# Designing a minibinder against Crl

The starting design is a 67-residue minibinder that rests a helix and several strands against its target, the sigma factor-binding protein Crl. All structures and outcomes here are predictions, with no measured affinities behind them.

Target: MTVAIKKMPSRGRLFKLFTDLGPYFRKLQSTQDSFFFDCLEICVDAAADPAEREFYGWWAMLYRTDDGFEFERFDGLFDKQGDWTAHKFKKAEQKQIDAAFETFLLNITALIEEETGSTLCAREATLTEV

Starting design: GTKVILEENGKVVEVLEFKEKALNIAEVVVLVFKRLNRMYHHWRDGITYYIKDPQTKRVYKVRWELV

In silico complex, binder last:
């Protein structure tokens, strides 16, 4: 066992680090041991009124575990009510969302390794049917 | 620093000044989040940037100037 656990930042410090990472972290949707992130990538209808616009994108849960961190990734539609729902994208849309998530994942993996010495691993991924 | 201007319905509703220099919308949004303690979503439409308050559902246009 490494000494990484002795360098684990407090929840408050993790909140600051995740907030400073970029505009992904949602403090109010996070819990003691889970951290919620999301990102809007593709506007569904740019001609719609800005308040009514919907987006394709991703959201993720990051979990603190005894040995490090794990994440779950979800893709979907951010509707005009501000709720995520599962959605299956066209091939080009999927590629764009994959690329955006990969950028986020690289950045947060590096942050976690730098600040905690721990790795970030995917939890078993599950496609969610709507 | 950075001067951030929020508009709603064509009217300026908020002017925020920060010591930090923000170079892009992502940095601007983070500064606004930290000042207002609200986690807005953001997007771009052409040269116009928007943020949406997830609690009130209100949408603001965002512009900023380095000062």
């Amino acid at each position: 066992m490494t000494v990484a656990i002795k360098k684990m930042p407090s929840r408050g410090r993790l909140f600051k680090l995740f907030t400073d990472l970029g505009p992904y972290f949602r403090k109010l949707q996070s819990t003691q041991d889970s951290f919620f992130f999301d990102c809007l990538e593709i506007c569904v209808d740019a001609a719609a009124d800005p308040a009514e616009r919907e987006f394709y994108g991703w959201w993720a849960m990051l979990y603190r575990t005894d040995d490090g961190f794990e994440f779950e990734r979800f893709d979907g539609l951010f509707d005009k009510q501000g709720d995520w729902t599962a959605h299956k994208f066209k091939k080009a849309e999927q590629k764009q969302i994959d690329a955006a998530f990969e950028t986020f994942l690289l950045n947060i993996t590096a942050l976690i390794e730098e600040e905690t010495g721990s790795t970030l691993c995917a939890r078993e991924a599950t496609l969610t049917e709507v | 620093g950075t001067k951030v201007i929020l508009e709603e319905n064509g009217k300026v509703v908020e002017v925020l000044e920060f010591k930090e220099k923000a170079l892009n919308i992502a940095e601007v949004v983070v500064l606004v989040f930290k000042r207002l303690n609200r986690m807005y979503h953001h997007w771009r439409d052409g040269i116009t940037y928007y943020i949406k308050d997830p609690q009130t559902k209100r949408v603001y246009k965002v512009r900023w100037e380095l000062v």

The binder's helix covers Crl's Gly22 and Pro23. Binder His41 reaches Crl's Asp38, Leu40 and Phe78, while binder Trp43 lies against Crl's Pro50 and Phe55. Each design is compared with its parent, the best design so far.

## Trp43→Leu

Can leucine stand in for the tryptophan touching Crl's Pro50 and Phe55? The modelled interaction gets weaker, and the parent stays. No reliable pose emerges, but leucine may be too small to span both rings.

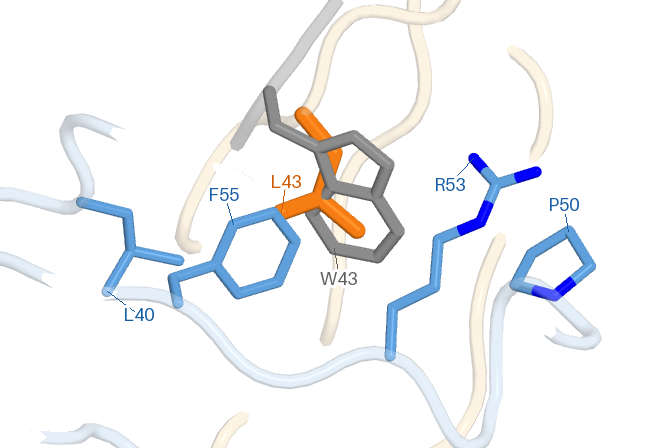
Trp43→Leu laid onto the parent's pose near Crl's Pro50 and Phe55, with the old side chain gray, the new one orange and target residues blue. Each close-up shows one of several predicted models, with close polar atoms joined by dashes; the discussion ignores those that don't recur across predictions.

## Trp43→Leu/Lys52→Glu

Binder Lys52 hydrogen-bonds to the backbone of Crl's Ala51. What if it becomes glutamate alongside the same leucine mutation? The pair is predicted to impair binding and is dropped. The pose is again uncertain, and although glutamate cannot donate lysine's hydrogen bond, its own effect is unclear.

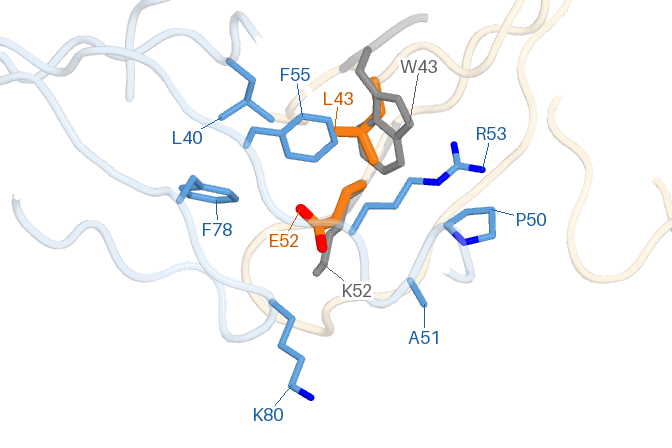
Trp43→Leu/Lys52→Glu laid onto the parent's pose near Crl's Pro50, Ala51 and Phe55.

## Ala26→Glu/Phe33→Gln

On the binder's helix, Ala26 touches Crl's Pro23, while Phe33 has no steady partner. How do two polar replacements fare? The modelled interaction gets much stronger, and this design becomes the parent.

Glu26 lies against Crl's Pro23 and Tyr24 and hydrogen-bonds to the tyrosine, while Gln33 meets Pro23. Binder Met39 and His42 gain contacts with Crl's Lys27 and Tyr24, respectively, though binder His41 leaves Crl's Arg26. Fuller coverage of this loop probably helps, but neither mutation can be credited alone.

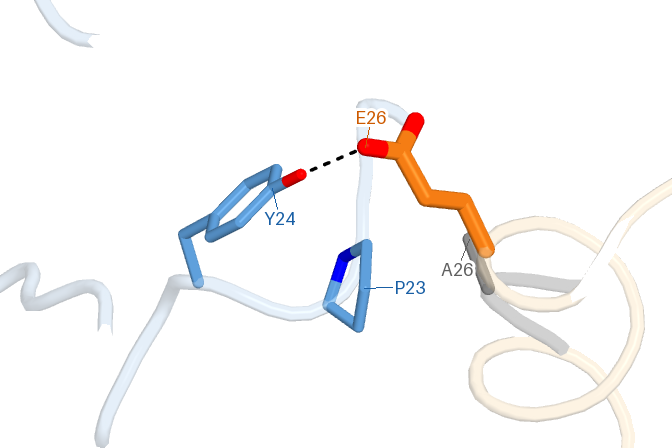
Ala26→Glu beside Crl's Pro23 and Tyr24.

## His42→Arg

Binder His42 now sits against Crl's Pro23 and Tyr24. Would a longer, positive arginine suit that spot? By the model, this design is less likely to bind, so histidine stays. Arginine keeps only Pro23, and binder Glu26 also loses Tyr24. Binder Val30 trades Crl's Pro23 for Asp20, suggesting that the helix is disturbed.

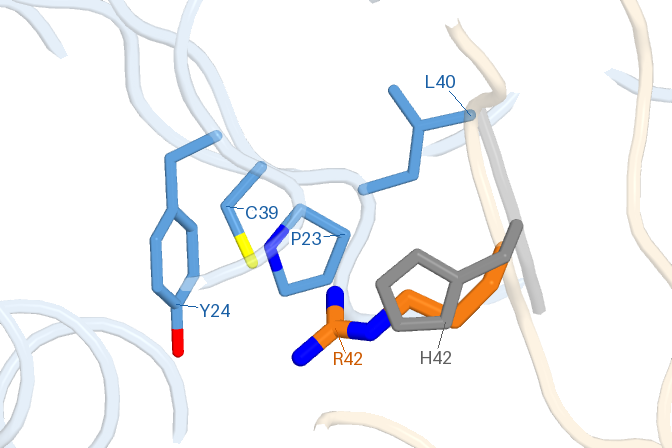
His42→Arg near Crl's Pro23, Tyr24, Cys39 and Leu40.

## His42→Ser

What about a small serine facing the same two residues? It is predicted to impair binding and is set aside. Serine only grazes Crl's Pro23 and Leu40, and binder Glu26 and Gln33 lose packing against the loop. The histidine ring seems to fill a space that neither replacement fits.

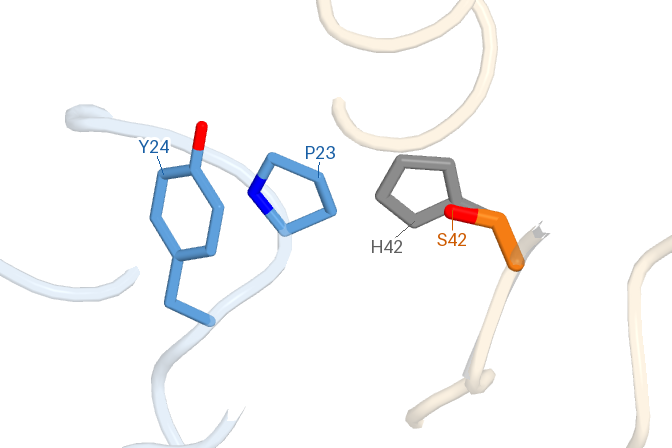
His42→Ser beside Crl's Pro23 and Tyr24.

## His41→Asn

Binder His41 hydrogen-bonds to Crl's Asp38 and nestles against it, Leu40 and Phe78. Can asparagine, also a hydrogen-bond donor, do that job? The modelled interaction gets much weaker, and histidine is retained. The design cannot be placed with confidence; plausibly, the site needs a ring's packing surface as well as polarity.

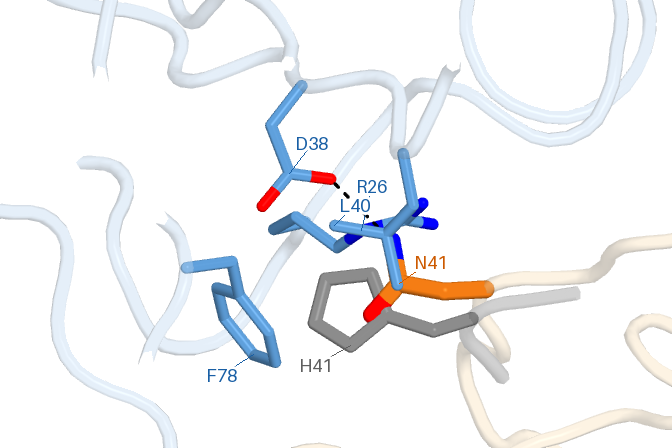
His41→Asn among Crl's Arg26, Asp38, Leu40 and Phe78.

## Pro54→Val

Pro54, in a binder loop, makes no lasting contact with Crl. Does valine there matter? The mutation is predicted to improve binding and is carried forward. Valine only brushes Crl's Arg26 and Gln29, too little to explain the gain. Removing proline's backbone constraint may let the loop settle.

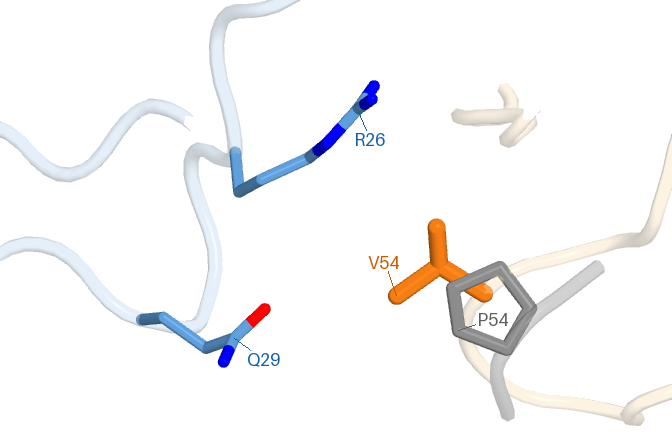
Pro54→Val near Crl's Arg26 and Gln29.

## Trp43→Arg

Could arginine, long and flat-tipped, cover Crl's Pro50 and Phe55 as tryptophan does? The model makes this design far less likely to bind, and the parent stands. There is no dependable pose to inspect, but the leucine and arginine results together suggest that this patch prefers a broad aromatic surface.

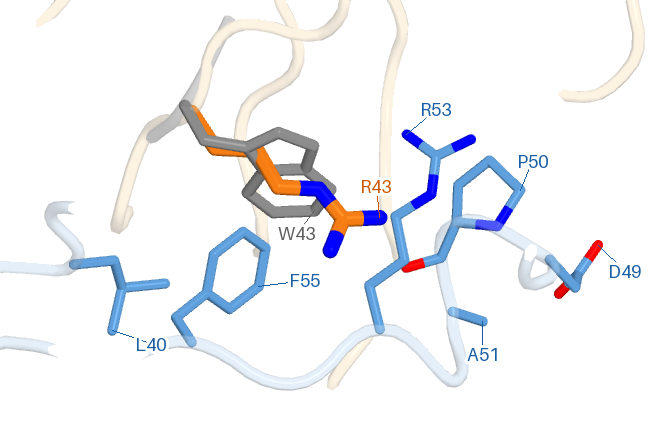
Trp43→Arg laid onto the parent's pose near Crl's Pro50, Arg53 and Phe55.

## Lys57→His

In the parent, Lys57 just skims Crl's Gln81. What does histidine change? Predicted binding stays about the same, and lysine remains. Histidine touches Gln81 just as lightly, so this position probably contributes little.

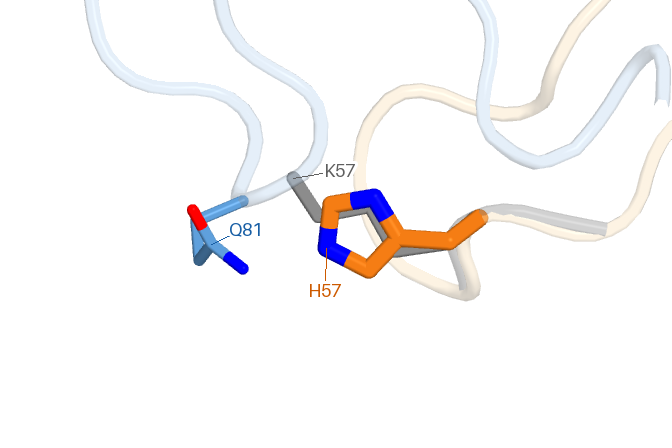
Lys57→His beside Crl's Gln81.

## His42→Arg with Val54 present

Binder His42 still contacts Crl's Pro23 and Tyr24. How does arginine fare in the current parent? The modelled interaction gets much weaker, and the mutation is dropped. Arginine abandons both residues to hydrogen-bond with the backbone of Crl's Leu40, while binder Val30 and His41 lose packing against Crl's Pro23 and Asp38, respectively. The new bond apparently cannot repay those losses.

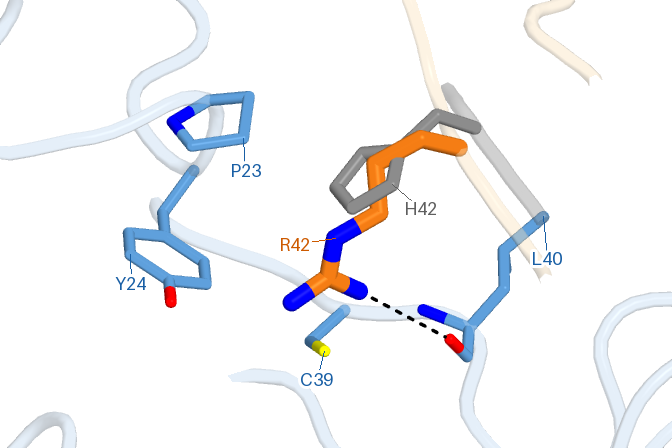
His42→Arg with Crl's Pro23, Tyr24, Cys39 and Leu40.

## Glu26→Arg

Binder Glu26 touches Crl's Pro23 and Tyr24, hydrogen-bonding to the latter. What follows from reversing its charge? The change is predicted to impair binding, so glutamate stays. Arginine touches only Pro23, as alanine did, which points to the tyrosine interaction as useful.

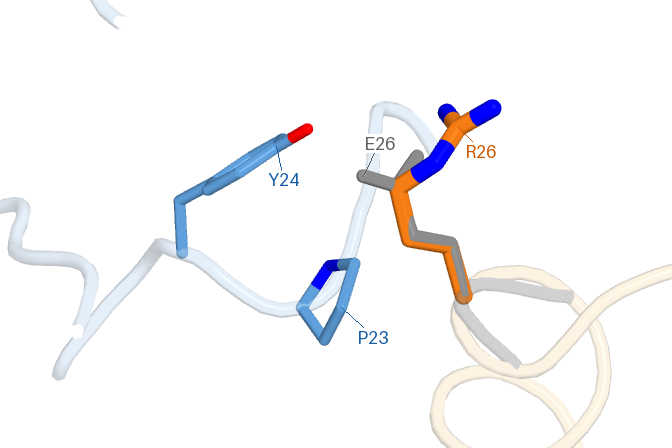
Glu26→Arg beside Crl's Pro23 and Tyr24.

## Asn37→Leu

Asn37, in a binder loop, makes only glancing contact with Crl's Lys27. Is a hydrophobic leucine welcome? By the model, the design is far less likely to bind, and it is discarded. Leucine finds no steady partner, but the contacts do not explain so large an effect. Asparagine may support the loop's shape.

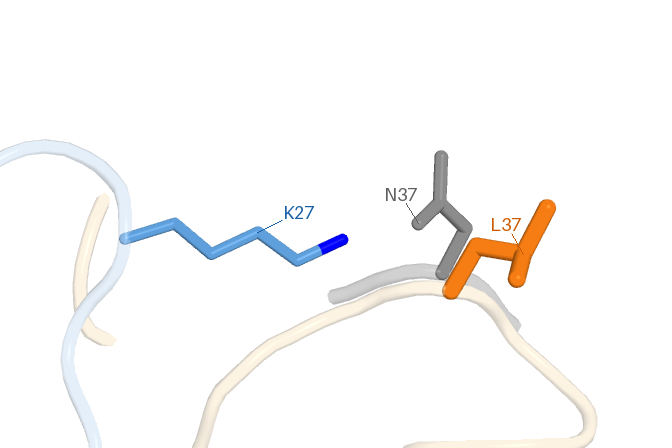
Asn37→Leu near Crl's Lys27.

## Glu26→Trp/Gln55→Phe

Binder Glu26 engages Crl's Pro23 and Tyr24, and binder Gln55 leans on Crl's Leu28. What if both become aromatic? The modelled interaction weakens sharply, and neither mutation is kept. Tryptophan touches Crl's Pro23, Tyr24 and Cys39 without the hydrogen bond, while phenylalanine scarcely reaches Leu28. Either change could be responsible.

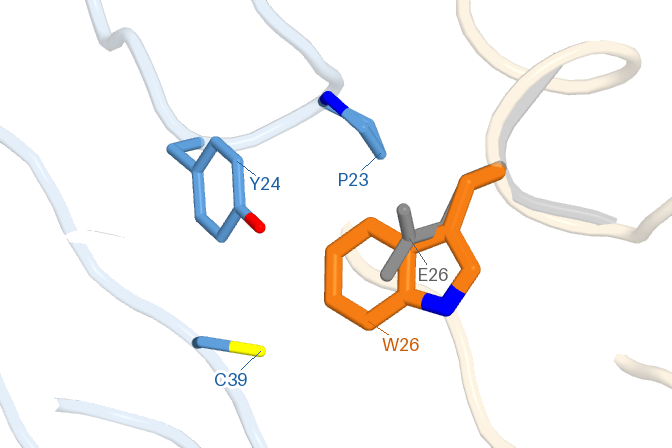
Glu26→Trp near Crl's Pro23, Tyr24 and Cys39.

## Met39→Asp

Met39, in a binder loop, rests against Crl's Lys27. How does a short, acidic side chain compare? It is predicted to improve binding, giving a new parent. Aspartate forms a salt bridge with Lys27, hydrogen-bonds to its backbone and touches Crl's Arg26. A negative charge likely suits this basic stretch better than methionine's nonpolar contact.

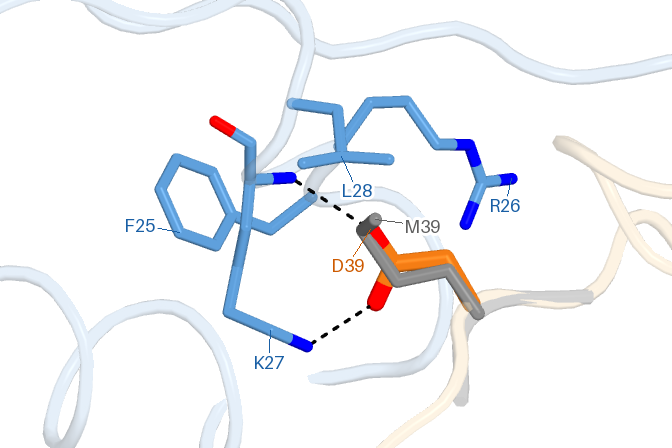
Met39→Asp beside Crl's Phe25, Arg26, Lys27 and Leu28.

## Gln55→Glu

Does a negative charge matter where binder Gln55 meets Crl's Leu28? The modelled interaction is essentially unchanged, and glutamine stays. Glutamate, similar in shape, preserves the contact.

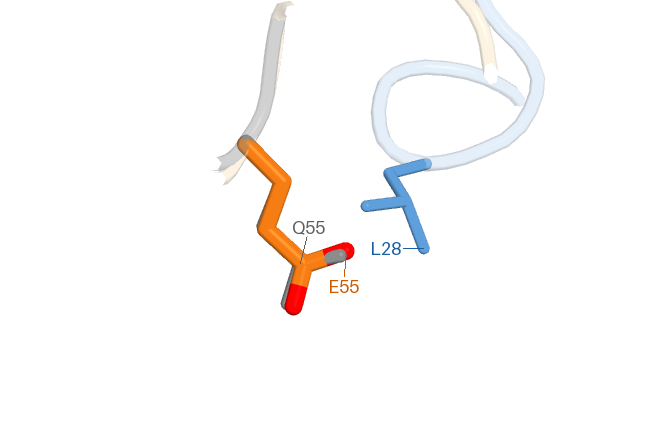
Gln55→Glu beside Crl's Leu28.

## Gln55→Lys

And a positive charge against that same leucine? The model finds this design about as likely to bind as the parent, which is retained. Lysine also rests on Crl's Leu28, suggesting that the contact depends on the flexible carbon chain all three residues share.

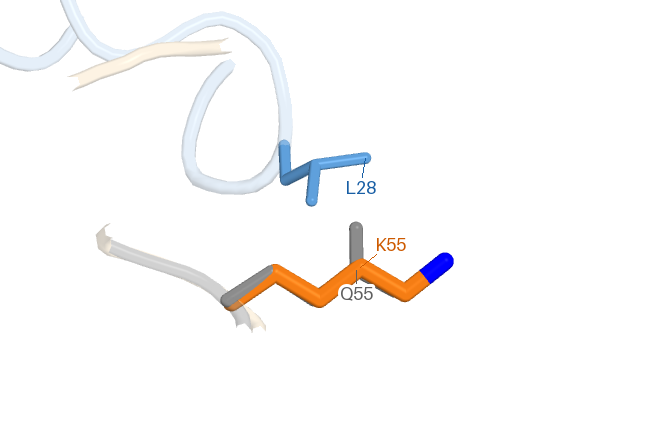
Gln55→Lys beside Crl's Leu28.

## Val30→His

Val30, on the binder's helix, covers Crl's Gly22 and Pro23. What happens with a larger, polar histidine? It is predicted to impair binding severely, so valine stays. Histidine instead touches Crl's Asp20 and hydrogen-bonds to the backbone of Crl's Thr19. It is probably too bulky for valine's close fit against the loop.

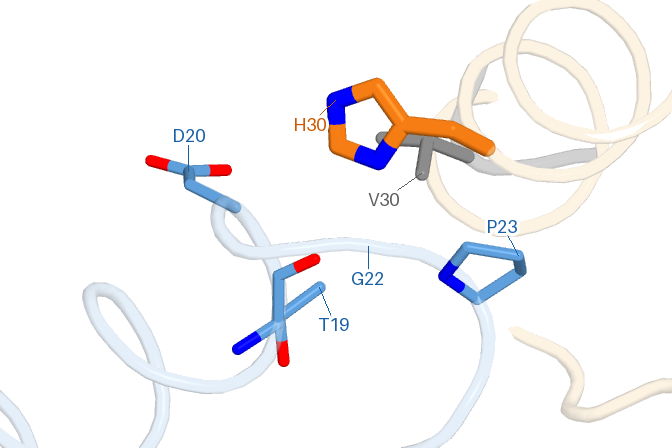
Val30→His near Crl's Thr19, Asp20, Gly22 and Pro23.

## What Crl wants from a binder

The best design overall carries Ala26→Glu/Phe33→Gln/Met39→Asp/Pro54→Val and is, by the model, far more likely to bind than the start.

Final design: GTKVILEENGKVVEVLEFKEKALNIEEVVVLVQKRLNRDYHHWRDGITYYIKDVQTKRVYKVRWELV

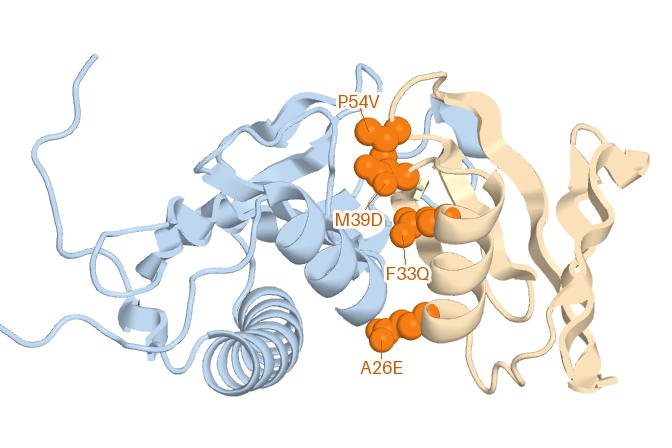
The final complex, with Crl pale blue, the binder pale orange and side chains that differ from the start as orange spheres.

The predictions favor close coverage of Crl's Gly22, Pro23 and Tyr24, supplied by the binder's compact Val30, ring-bearing His42 and hydrogen-bonding Glu26, accompanied by Gln33. They also favor binder His41 against Crl's Asp38, Leu40 and Phe78, aromatic Trp43 over Crl's Pro50 and Phe55, and acidic Asp39 beside Crl's Lys27. Salt bridges from binder Lys34 and Asp45 to Crl's Asp20 and Arg53 are present but untested.

At the binder's edge, valine is preferred to proline at 54, position 55 tolerates either charge, and 57 accepts histidine. The predictions argue against replacing the rings at binder positions 41 to 43, and against histidine at 30, arginine at 26 or leucine at 37, even where the replacement offers a new hydrogen bond.